Nanobody variants against a fimbrial-type adhesion domain-containing protein

The target was a fimbrial-type adhesion domain-containing protein from Enterobacteriaceae.

Target sequence: MKKALFCVAASTFLMLGAAHASTDSNDISANLTVKGNLHETPQIAGCTITLDKGSVALNSNLADMPSQGDKAVNASSVNLVIRSLAPTVAPYDACTQELTDGHIAFKVTGVGDSVENTVLANTQVTGGAQGVGVGIYDTEGESVPLNSVVNLLDSGGEAGIGEISVGLVKLKNQTPTAGLVAAALTIEVAHI

Starting nanobody, numbered sequentially along the chain: EVQLVESGGRLVRTGGSLRLSCAASGRTSSILDIGWFRQAPGKEREVVAAIPWDGRETWHADFVKGRFTISRDNAKNTVYLQMNSLKPEDTAVYYCAALVFKDSRLSTKYYWGQGTQVTVSS

Folding the sequences together gives this model.
Amino acid sequence: MKKALFCVAASTFLMLGAAHASTDSNDISANLTVKGNLHETPQIAGCTITLDKGSVALNSNLADMPSQGDKAVNASSVNLVIRSLAPTVAPYDACTQELTDGHIAFKVTGVGDSVENTVLANTQVTGGAQGVGVGIYDTEGESVPLNSVVNLLDSGGEAGIGEISVGLVKLKNQTPTAGLVAAALTIEVAHI
Amino acid sequence: EVQLVESGGRLVRTGGSLRLSCAASGRTSSILDIGWFRQAPGKEREVVAAIPWDGRETWHADFVKGRFTISRDNAKNTVYLQMNSLKPEDTAVYYCAALVFKDSRLSTKYYWGQGTQVTVSS
Repeated sequence: MKKALFCVAASTFLMLGAAHASTDSNDISANLTVKGNLHETPQIAGCTITLDKGSVALNSNLADMPSQGDKAVNASSVNLVIRSLAPTVAPYDACTQELTDGHIAFKVTGVGDSVENTVLANTQVTGGAQGVGVGIYDTEGESVPLNSVVNLLDSGGEAGIGEISVGLVKLKNQTPTAGLVAAALTIEVAHI
Repeated sequence: EVQLVESGGRLVRTGGSLRLSCAASGRTSSILDIGWFRQAPGKEREVVAAIPWDGRETWHADFVKGRFTISRDNAKNTVYLQMNSLKPEDTAVYYCAALVFKDSRLSTKYYWGQGTQVTVSS
């Protein structure tokens, strides 16, 4: 059956090209770069960190976004593993020993918001959303301030496993506007 | 589950070269890193080289640096060990092993292959 709507669809196709303007939408789109970092010391010699992803895409609407410090809404996970690439059977290498003793944790670092320095700032130059940032959350959805110590999950194995989630937030005492968000975080291995 | 199948072990002369292969199958998206281990008769198993599954960063034990190279073919889910300048002390069963996330992502487990014999004659 031939549909006579193809001529109308062609007209709609041209209108799709004109619909790139998003000023009437409260939608926020973000690209977040994530990296792991480990400064090797004698106490953690041989440890390596791996993240399950190098970037996170976030999409939200201003009406649905939580405020800075509130519980997570629509957050996306980032998982990490800290382990020795060269585990010995006996005796344990330094990395594996410190992991099993519970002496390894992590922090999330990055460019923080200008007021509290607790969430990631939007660094998008052109077309950037105002009054919004990227919050970091633990596995229970509670806000994790930048630079605070986060414990590894209780895995029971030779590897240390961590999880955070990330989500768009409205900054306190600011009027949020729609637009683009760019941010970056580093997961820094911490010896405790 | 993850399955690992090693191949390429054989008899070679001192100074020779050999390439081992480790083909991974099953839930390969859950692999964190893969490595080569070896065990000679009467000795403990020791790590030879390792590579993160998605990374380009590699690690080699000091006793094989400059002689062995670990590499990966993403398209074939296969990890290789290129072994050059082989010595009689390299004689061992070589095992491929992978560190893998379990389904819950709250823990990890090593999966091991069955091993492949490398024998280096004088």

All structures and changes in binding described here were computed, not measured.

1. Bearing the L32F/D33L/R105Y substitutions, the binder was predicted to bind less strongly than the starting design. Originally, in CDR1, L32 rested against target V81, while D33 formed a salt bridge with target R83 and touched target L85. R105 in CDR3 only grazed target I161. The variant could not be placed reliably. Leucine cannot form a salt bridge, a plausible cost, but no substitution was tested alone.

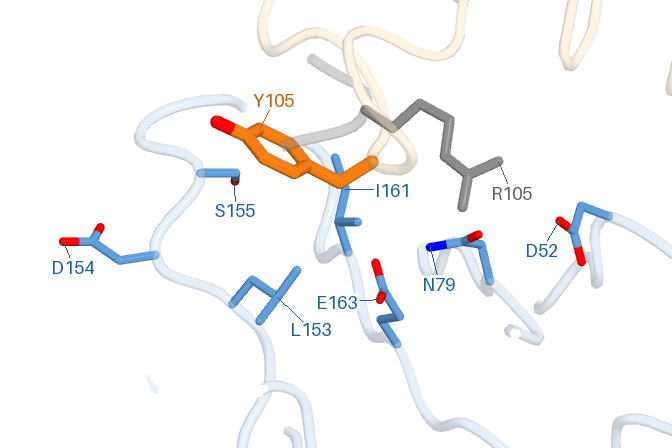
R105Y overlaid on the earlier pose near target N79, L153 and I161, with the old side chain gray, the new one orange and target residues blue. Throughout, dashed lines are the polar contacts of just the one model drawn; only those that persist from model to model count as bonds in the text.

2. F101Y was predicted to be favorable for binding relative to the starting design. This CDR3 residue lay against target V81 and I161 both before and after. Tyrosine kept an aromatic ring on these hydrophobic strand residues and added a hydroxyl, but the unchanged contacts did not explain the gain. The variant became the current lead.

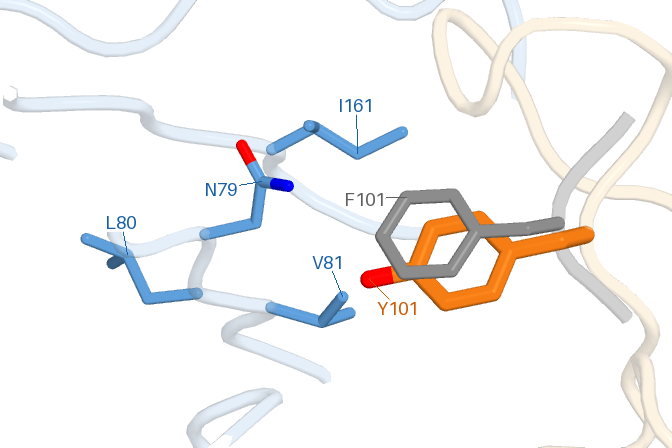
F101Y beside target N79, L80, V81 and I161.

3. Predicted binding by the D33R variant trailed that of the current lead by a wide margin. The binder's aspartate had paired with target R83, and arginine reversed its charge while adding bulk. No dependable binding geometry emerged, so repulsion between the two arginines remained an inference.

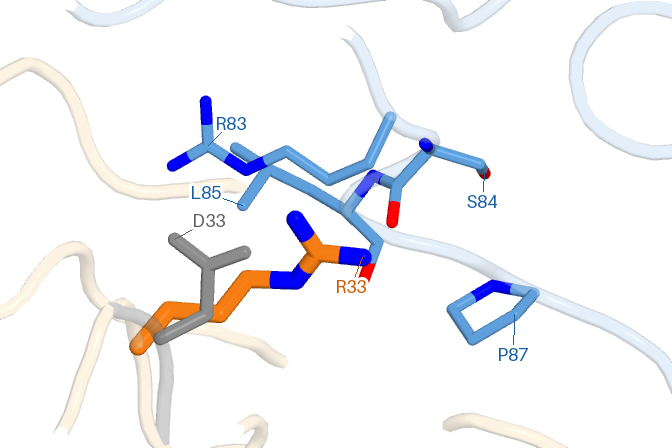
D33R overlaid on the earlier pose, with target R83, S84, L85 and P87.

4. For D33H/P52R/Y110F, the prediction was much worse binding. In the current lead, D33 paired with target R83, P52 in CDR2 touched target L85, and Y110 in CDR3 met target P87 and E158. The new contacts were uncertain. Histidine would be a poor substitute for the negative charge at position 33, although the other substitutions could also have contributed.

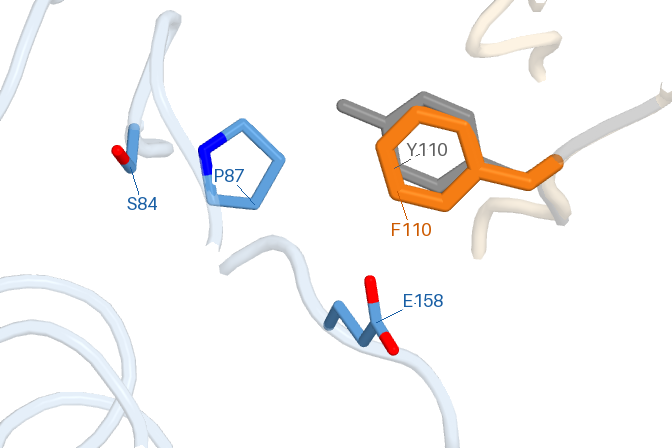
Y110F on the earlier pose, near target S84, P87 and E158.

5. Following D33T/L106F/Y110F, the modelled complex was far less stable. L106 in CDR3 had only brushed target D154 and I161, whereas D33 and Y110 had made firmer contacts. The variant had no well-defined placement. Like the preceding one, it lacked both the D33 carboxylate and the Y110 hydroxyl, so their effects could not be separated.

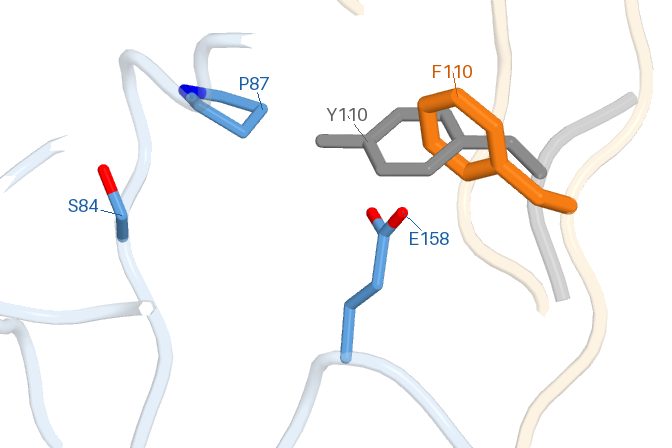
Y110F superimposed on the earlier pose, with target S84, P87 and E158.

6. With P52K, the binder was predicted to bind much more strongly. Proline had rested on target L85. Lysine instead lay along target T48, hydrogen-bonding to it and to the backbone of target I49. Binder E57 also gained a hydrogen bond to target T48 and contact with target L85. A long hydrogen-bond donor seemed to suit this strand well enough to outweigh the like charge of nearby target R83. The current lead now carried P52K/F101Y.

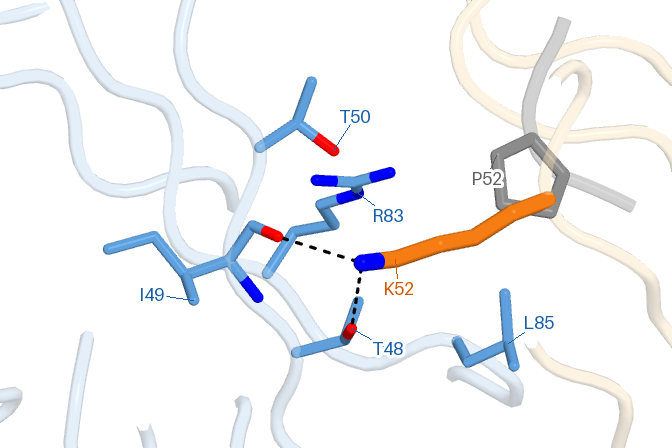
P52K among target T48, I49, T50, R83 and L85.

7. A50V was computed to be strongly unfavorable. Alanine in CDR2 had fitted against target L85, but valine made only glancing contact with target R83, and the binder shifted. Although valine is more hydrophobic, there was probably too little room for its branched side chain.

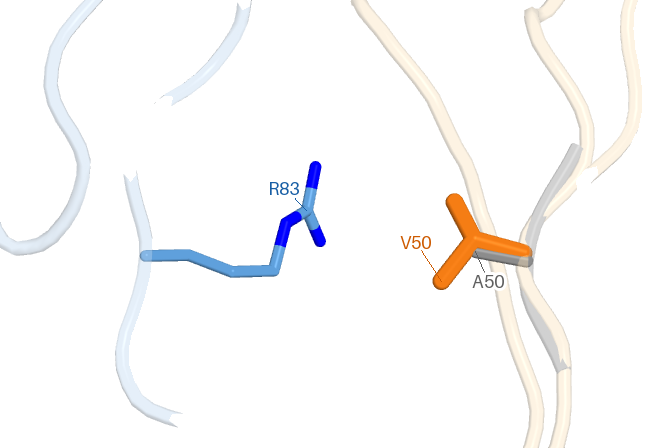
A50V near target R83, with the old binder overlaid on the new pose.

8. Expected binding by L32Y/D33S/K52R fell far short of that of the current lead. L32 had touched target T50 and V81, D33 had paired with target R83, and K52 had hydrogen-bonded to target T48 and I49. No trustworthy arrangement was found for the variant. Arginine could still donate hydrogen bonds, but serine could not supply a charge, making position 33 a likely but unproven source of the loss.

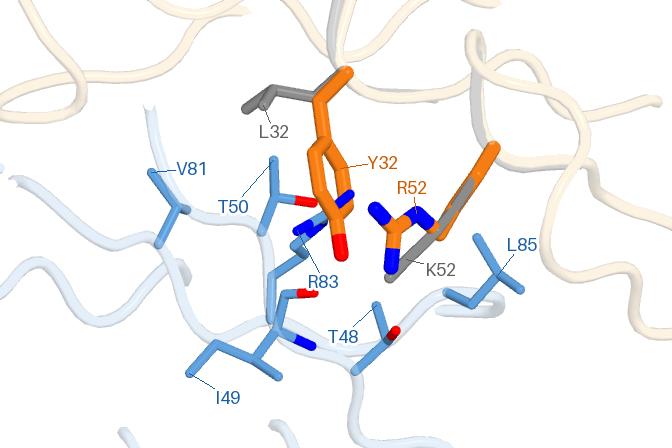
K52R and L32Y on the earlier pose, with target T48, I49, T50 and V81.

9. The A50Y/L99F/T108I variant was predicted to bind much worse. A50 had contacted target L85, while the CDR3 residues L99 and T108 had contacted target R83 and A159, respectively. All three side chains grew, so crowding was a reasonable explanation, but the modelled complex was too uncertain to locate a clash.

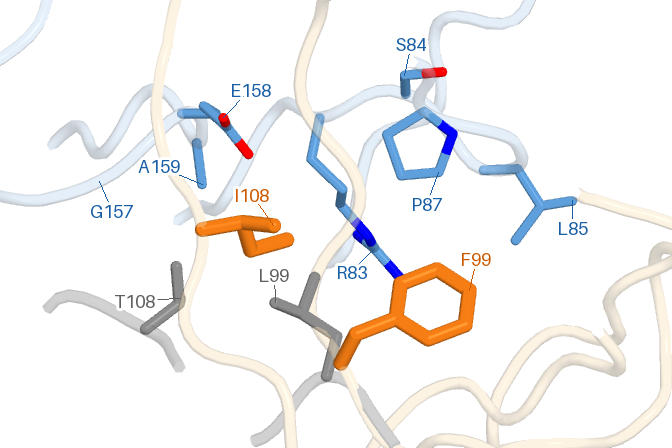
T108I and L99F on the earlier pose, near target R83, E158 and A159.

10. Following K52R/V100A/L106F, the complex was predicted to be more stable. R52 kept the lysine's hydrogen bonds and added one to target T50, consistent with arginine's several donor groups, while remaining near target R83. In CDR3, L106 had skimmed target L153, S155 and I161, whereas F106 settled against L153. Binder R105 gained contact with target N79, and position 100 made no lasting contact in either form. Both the extra hydrogen bond and the firmer packing may have helped, but neither was isolated. All three substitutions joined F101Y in the current lead.

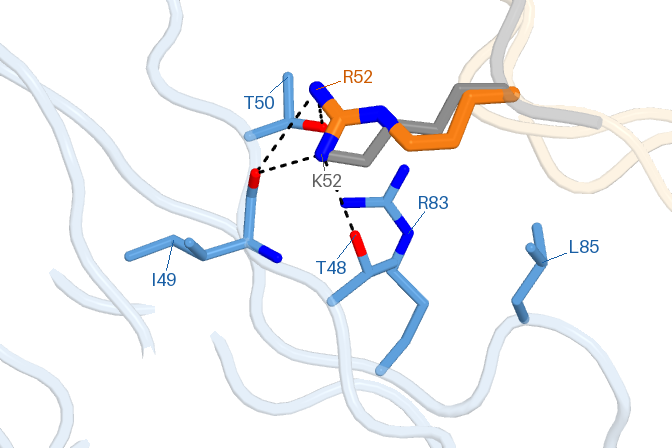
K52R among target T48, I49, T50, R83 and L85.

11. Bearing D33Y, the binder was expected to bind far less strongly. A large neutral ring replaced the small acidic group beside target R83 and L85, and the variant's position on the target was unresolved. The additional contacts in the current lead apparently had not made the aspartate dispensable.

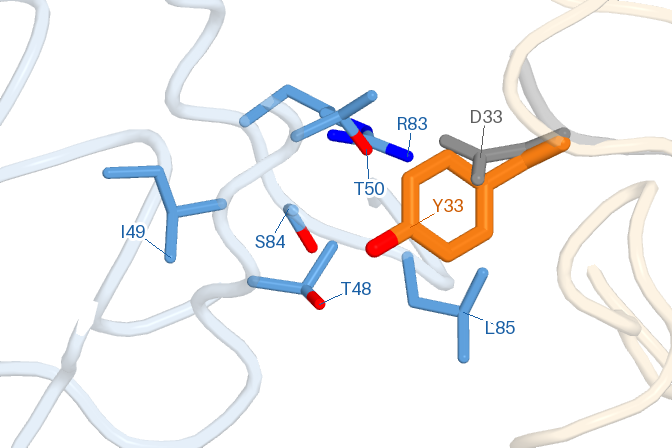
D33Y overlaid on the earlier pose, with target T50, R83 and L85.

12. Y110K was predicted to be unfavorable. The tyrosine had lain against target P87, which lysine scarcely reached. Aromatic rings pack well on proline, and a flexible charged chain probably offered a poorer surface. A new contact between binder R105 and target D52 did not make up the difference.

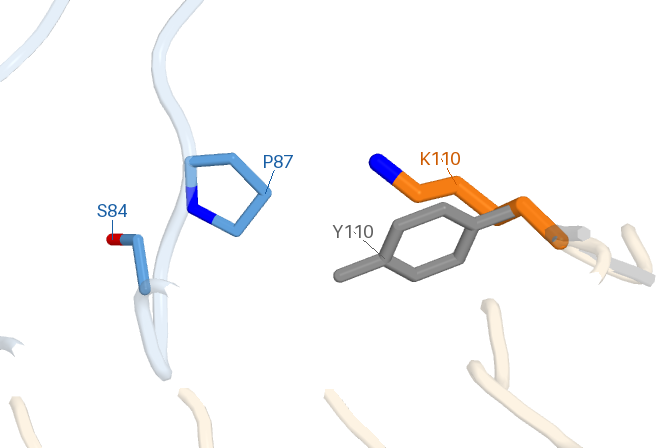
Y110K beside target S84 and P87.

13. Computed binding by the D33E variant lagged far behind that of the current lead. Glutamate kept the salt bridge to target R83 but lost contact with target L85, and the binder shifted. Binder L32 moved from target T50 and V81 to I161, and framework V47 left target A86, while binder F37 and L99 picked up target P87 and A159, respectively. Charge alone therefore seemed insufficient, since one extra methylene was enough to rearrange the surrounding packing.

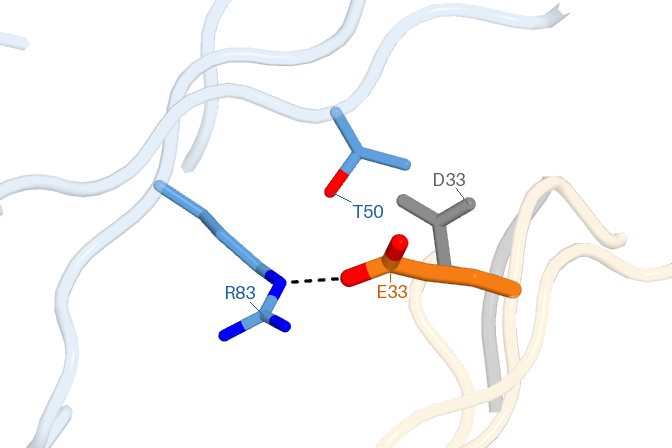
D33E near target T50 and R83, with the old binder overlaid on the new pose.

14. For D33T/R52Y/S107R, the prediction was much weaker binding. The substitutions removed the acidic partner of target R83 and the arginine that hydrogen-bonded to target T48, I49 and T50. S107 in CDR3 had made no persistent contact. The variant could not be positioned with confidence, but changing two polar anchors together was a plausible cause.

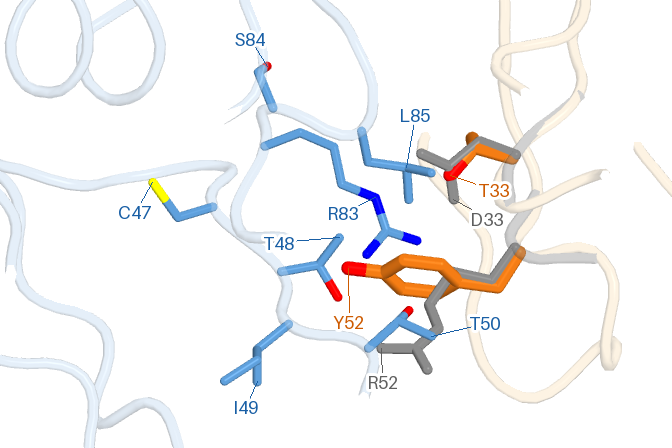
R52Y and D33T on the earlier pose, with target T48, I49, T50 and R83.

15. After L32Y/E57M/W59Q, the modelled complex was much less stable, and the binder sat in a different orientation. In CDR2, E57 had hydrogen-bonded to target T48 and touched L85, while W59 had covered target L85 and A86. Now M57 met target L51 and D52, and Q59 hydrogen-bonded to target T50. Binder position 32 kept target V81 but exchanged T50 for I161. These new contacts apparently could not replace the old ones, though no single substitution could be blamed.

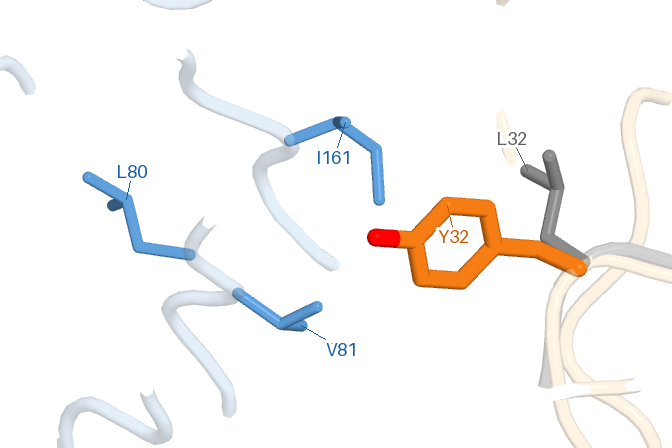
L32Y near target L80, V81 and I161, with the old binder overlaid on the new pose.

16. With I51F/R105G/F106W, the binder was predicted to hold the target far less strongly. Position 51 in CDR2 lost its faint contact with target L85, and glycine removed the hydrogen bond and packing that R105 had made with target N79. W106 reached both target L153 and I161, but the binder shifted. Its L32 left target T50 and V81, and its D33 left target L85. New contacts through binder F37 and W53 did not appear to compensate, and the individual effects were unresolved.

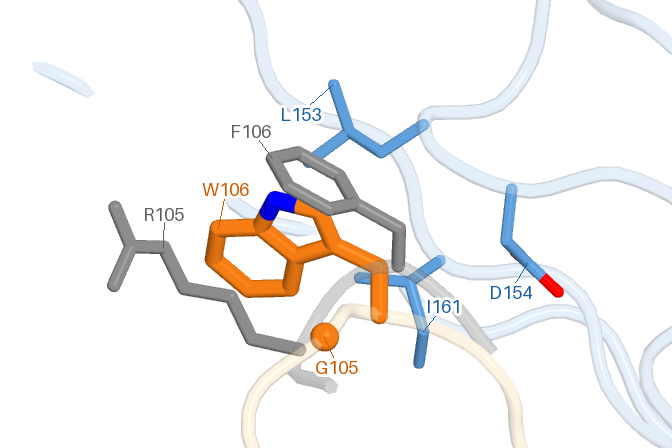
F106W and R105G near target L153, D154 and I161, with the old binder overlaid on the new pose.

17. D33T/S104G/S107R was computed to be highly unfavorable, and no reliable complex was obtained. Neither CDR3 serine had consistently touched the target, which pointed toward the loss of D33 and its salt bridge with target R83. An effect of the other substitutions on loop shape could not be excluded.

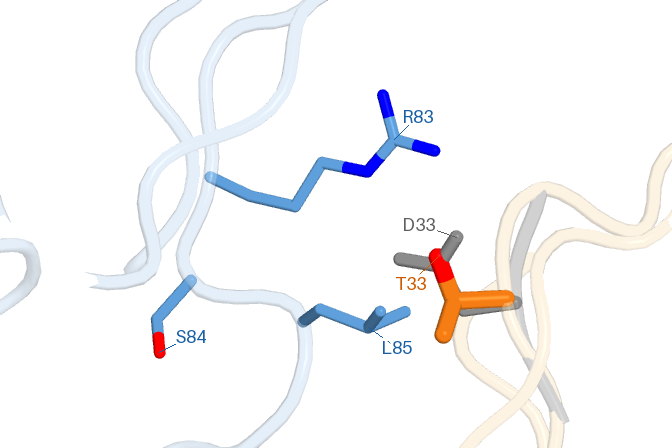
D33T on the earlier pose, beside target R83, S84 and L85.

18. Predicted binding by the A50W variant fell far below that of the current lead. Tryptophan contacted target P87, where alanine had contacted target L85. Binder F37 and T108 gained contacts with target P87 and I161, respectively. However, binder L32 lost target T50, D33 lost target L85, and R52 lost its hydrogen bond to the target I49 backbone. As with valine, extra bulk at this position seemed to disturb the neighboring interactions.

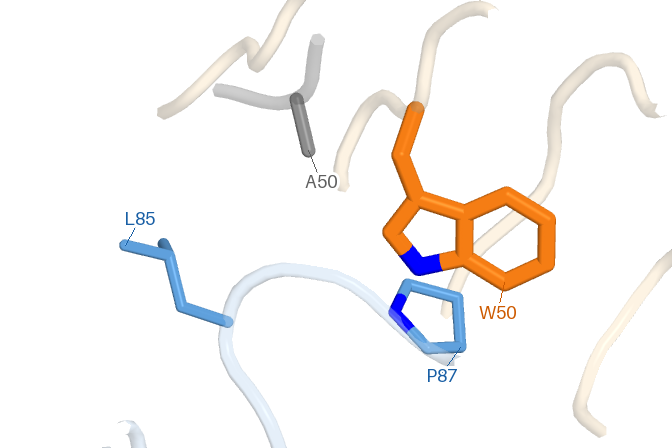
A50W beside target L85 and P87.

The best design overall was variant 10, which carried P52R/V100A/F101Y/L106F relative to the starting nanobody and was predicted to bind far better than it.

Final sequence: EVQLVESGGRLVRTGGSLRLSCAASGRTSSILDIGWFRQAPGKEREVVAAIRWDGRETWHADFVKGRFTISRDNAKNTVYLQMNSLKPEDTAVYYCAALAYKDSRFSTKYYWGQGTQVTVSS

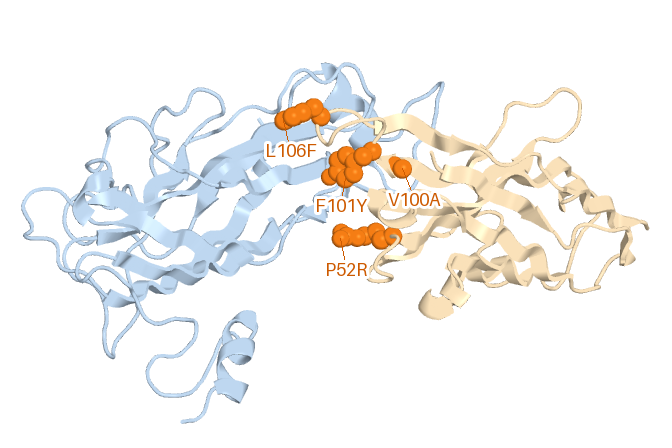
The whole final complex, with the target pale blue, the binder pale orange and side chains that differ from the start as orange spheres.

The predictions favored a binder that fitted closely around target R83 and L85. At binder position 33 they favored aspartate, apparently for both charge and length, and at position 50 a side chain as small as alanine. Position 52 did best with a long hydrogen-bond donor reaching the target strand from T48 to T50. Lysine gave a large predicted gain alone, while arginine, present in the best design, was tested only in combinations.

Around this center, the predictions favored tyrosine at binder position 101 against target V81 and at position 110 against target P87. The best design also placed L32 on target T50 and V81, V47 on target A86, W59 on target L85 and A86, L99 on target R83, and F106 on target L153. Its E57 and R105 hydrogen-bonded to target T48 and N79, respectively. None of these supporting residues was varied alone. The changes to avoid were replacing D33, even with glutamate, enlarging A50, putting lysine at position 110, and gaining peripheral contacts at the expense of the central fit.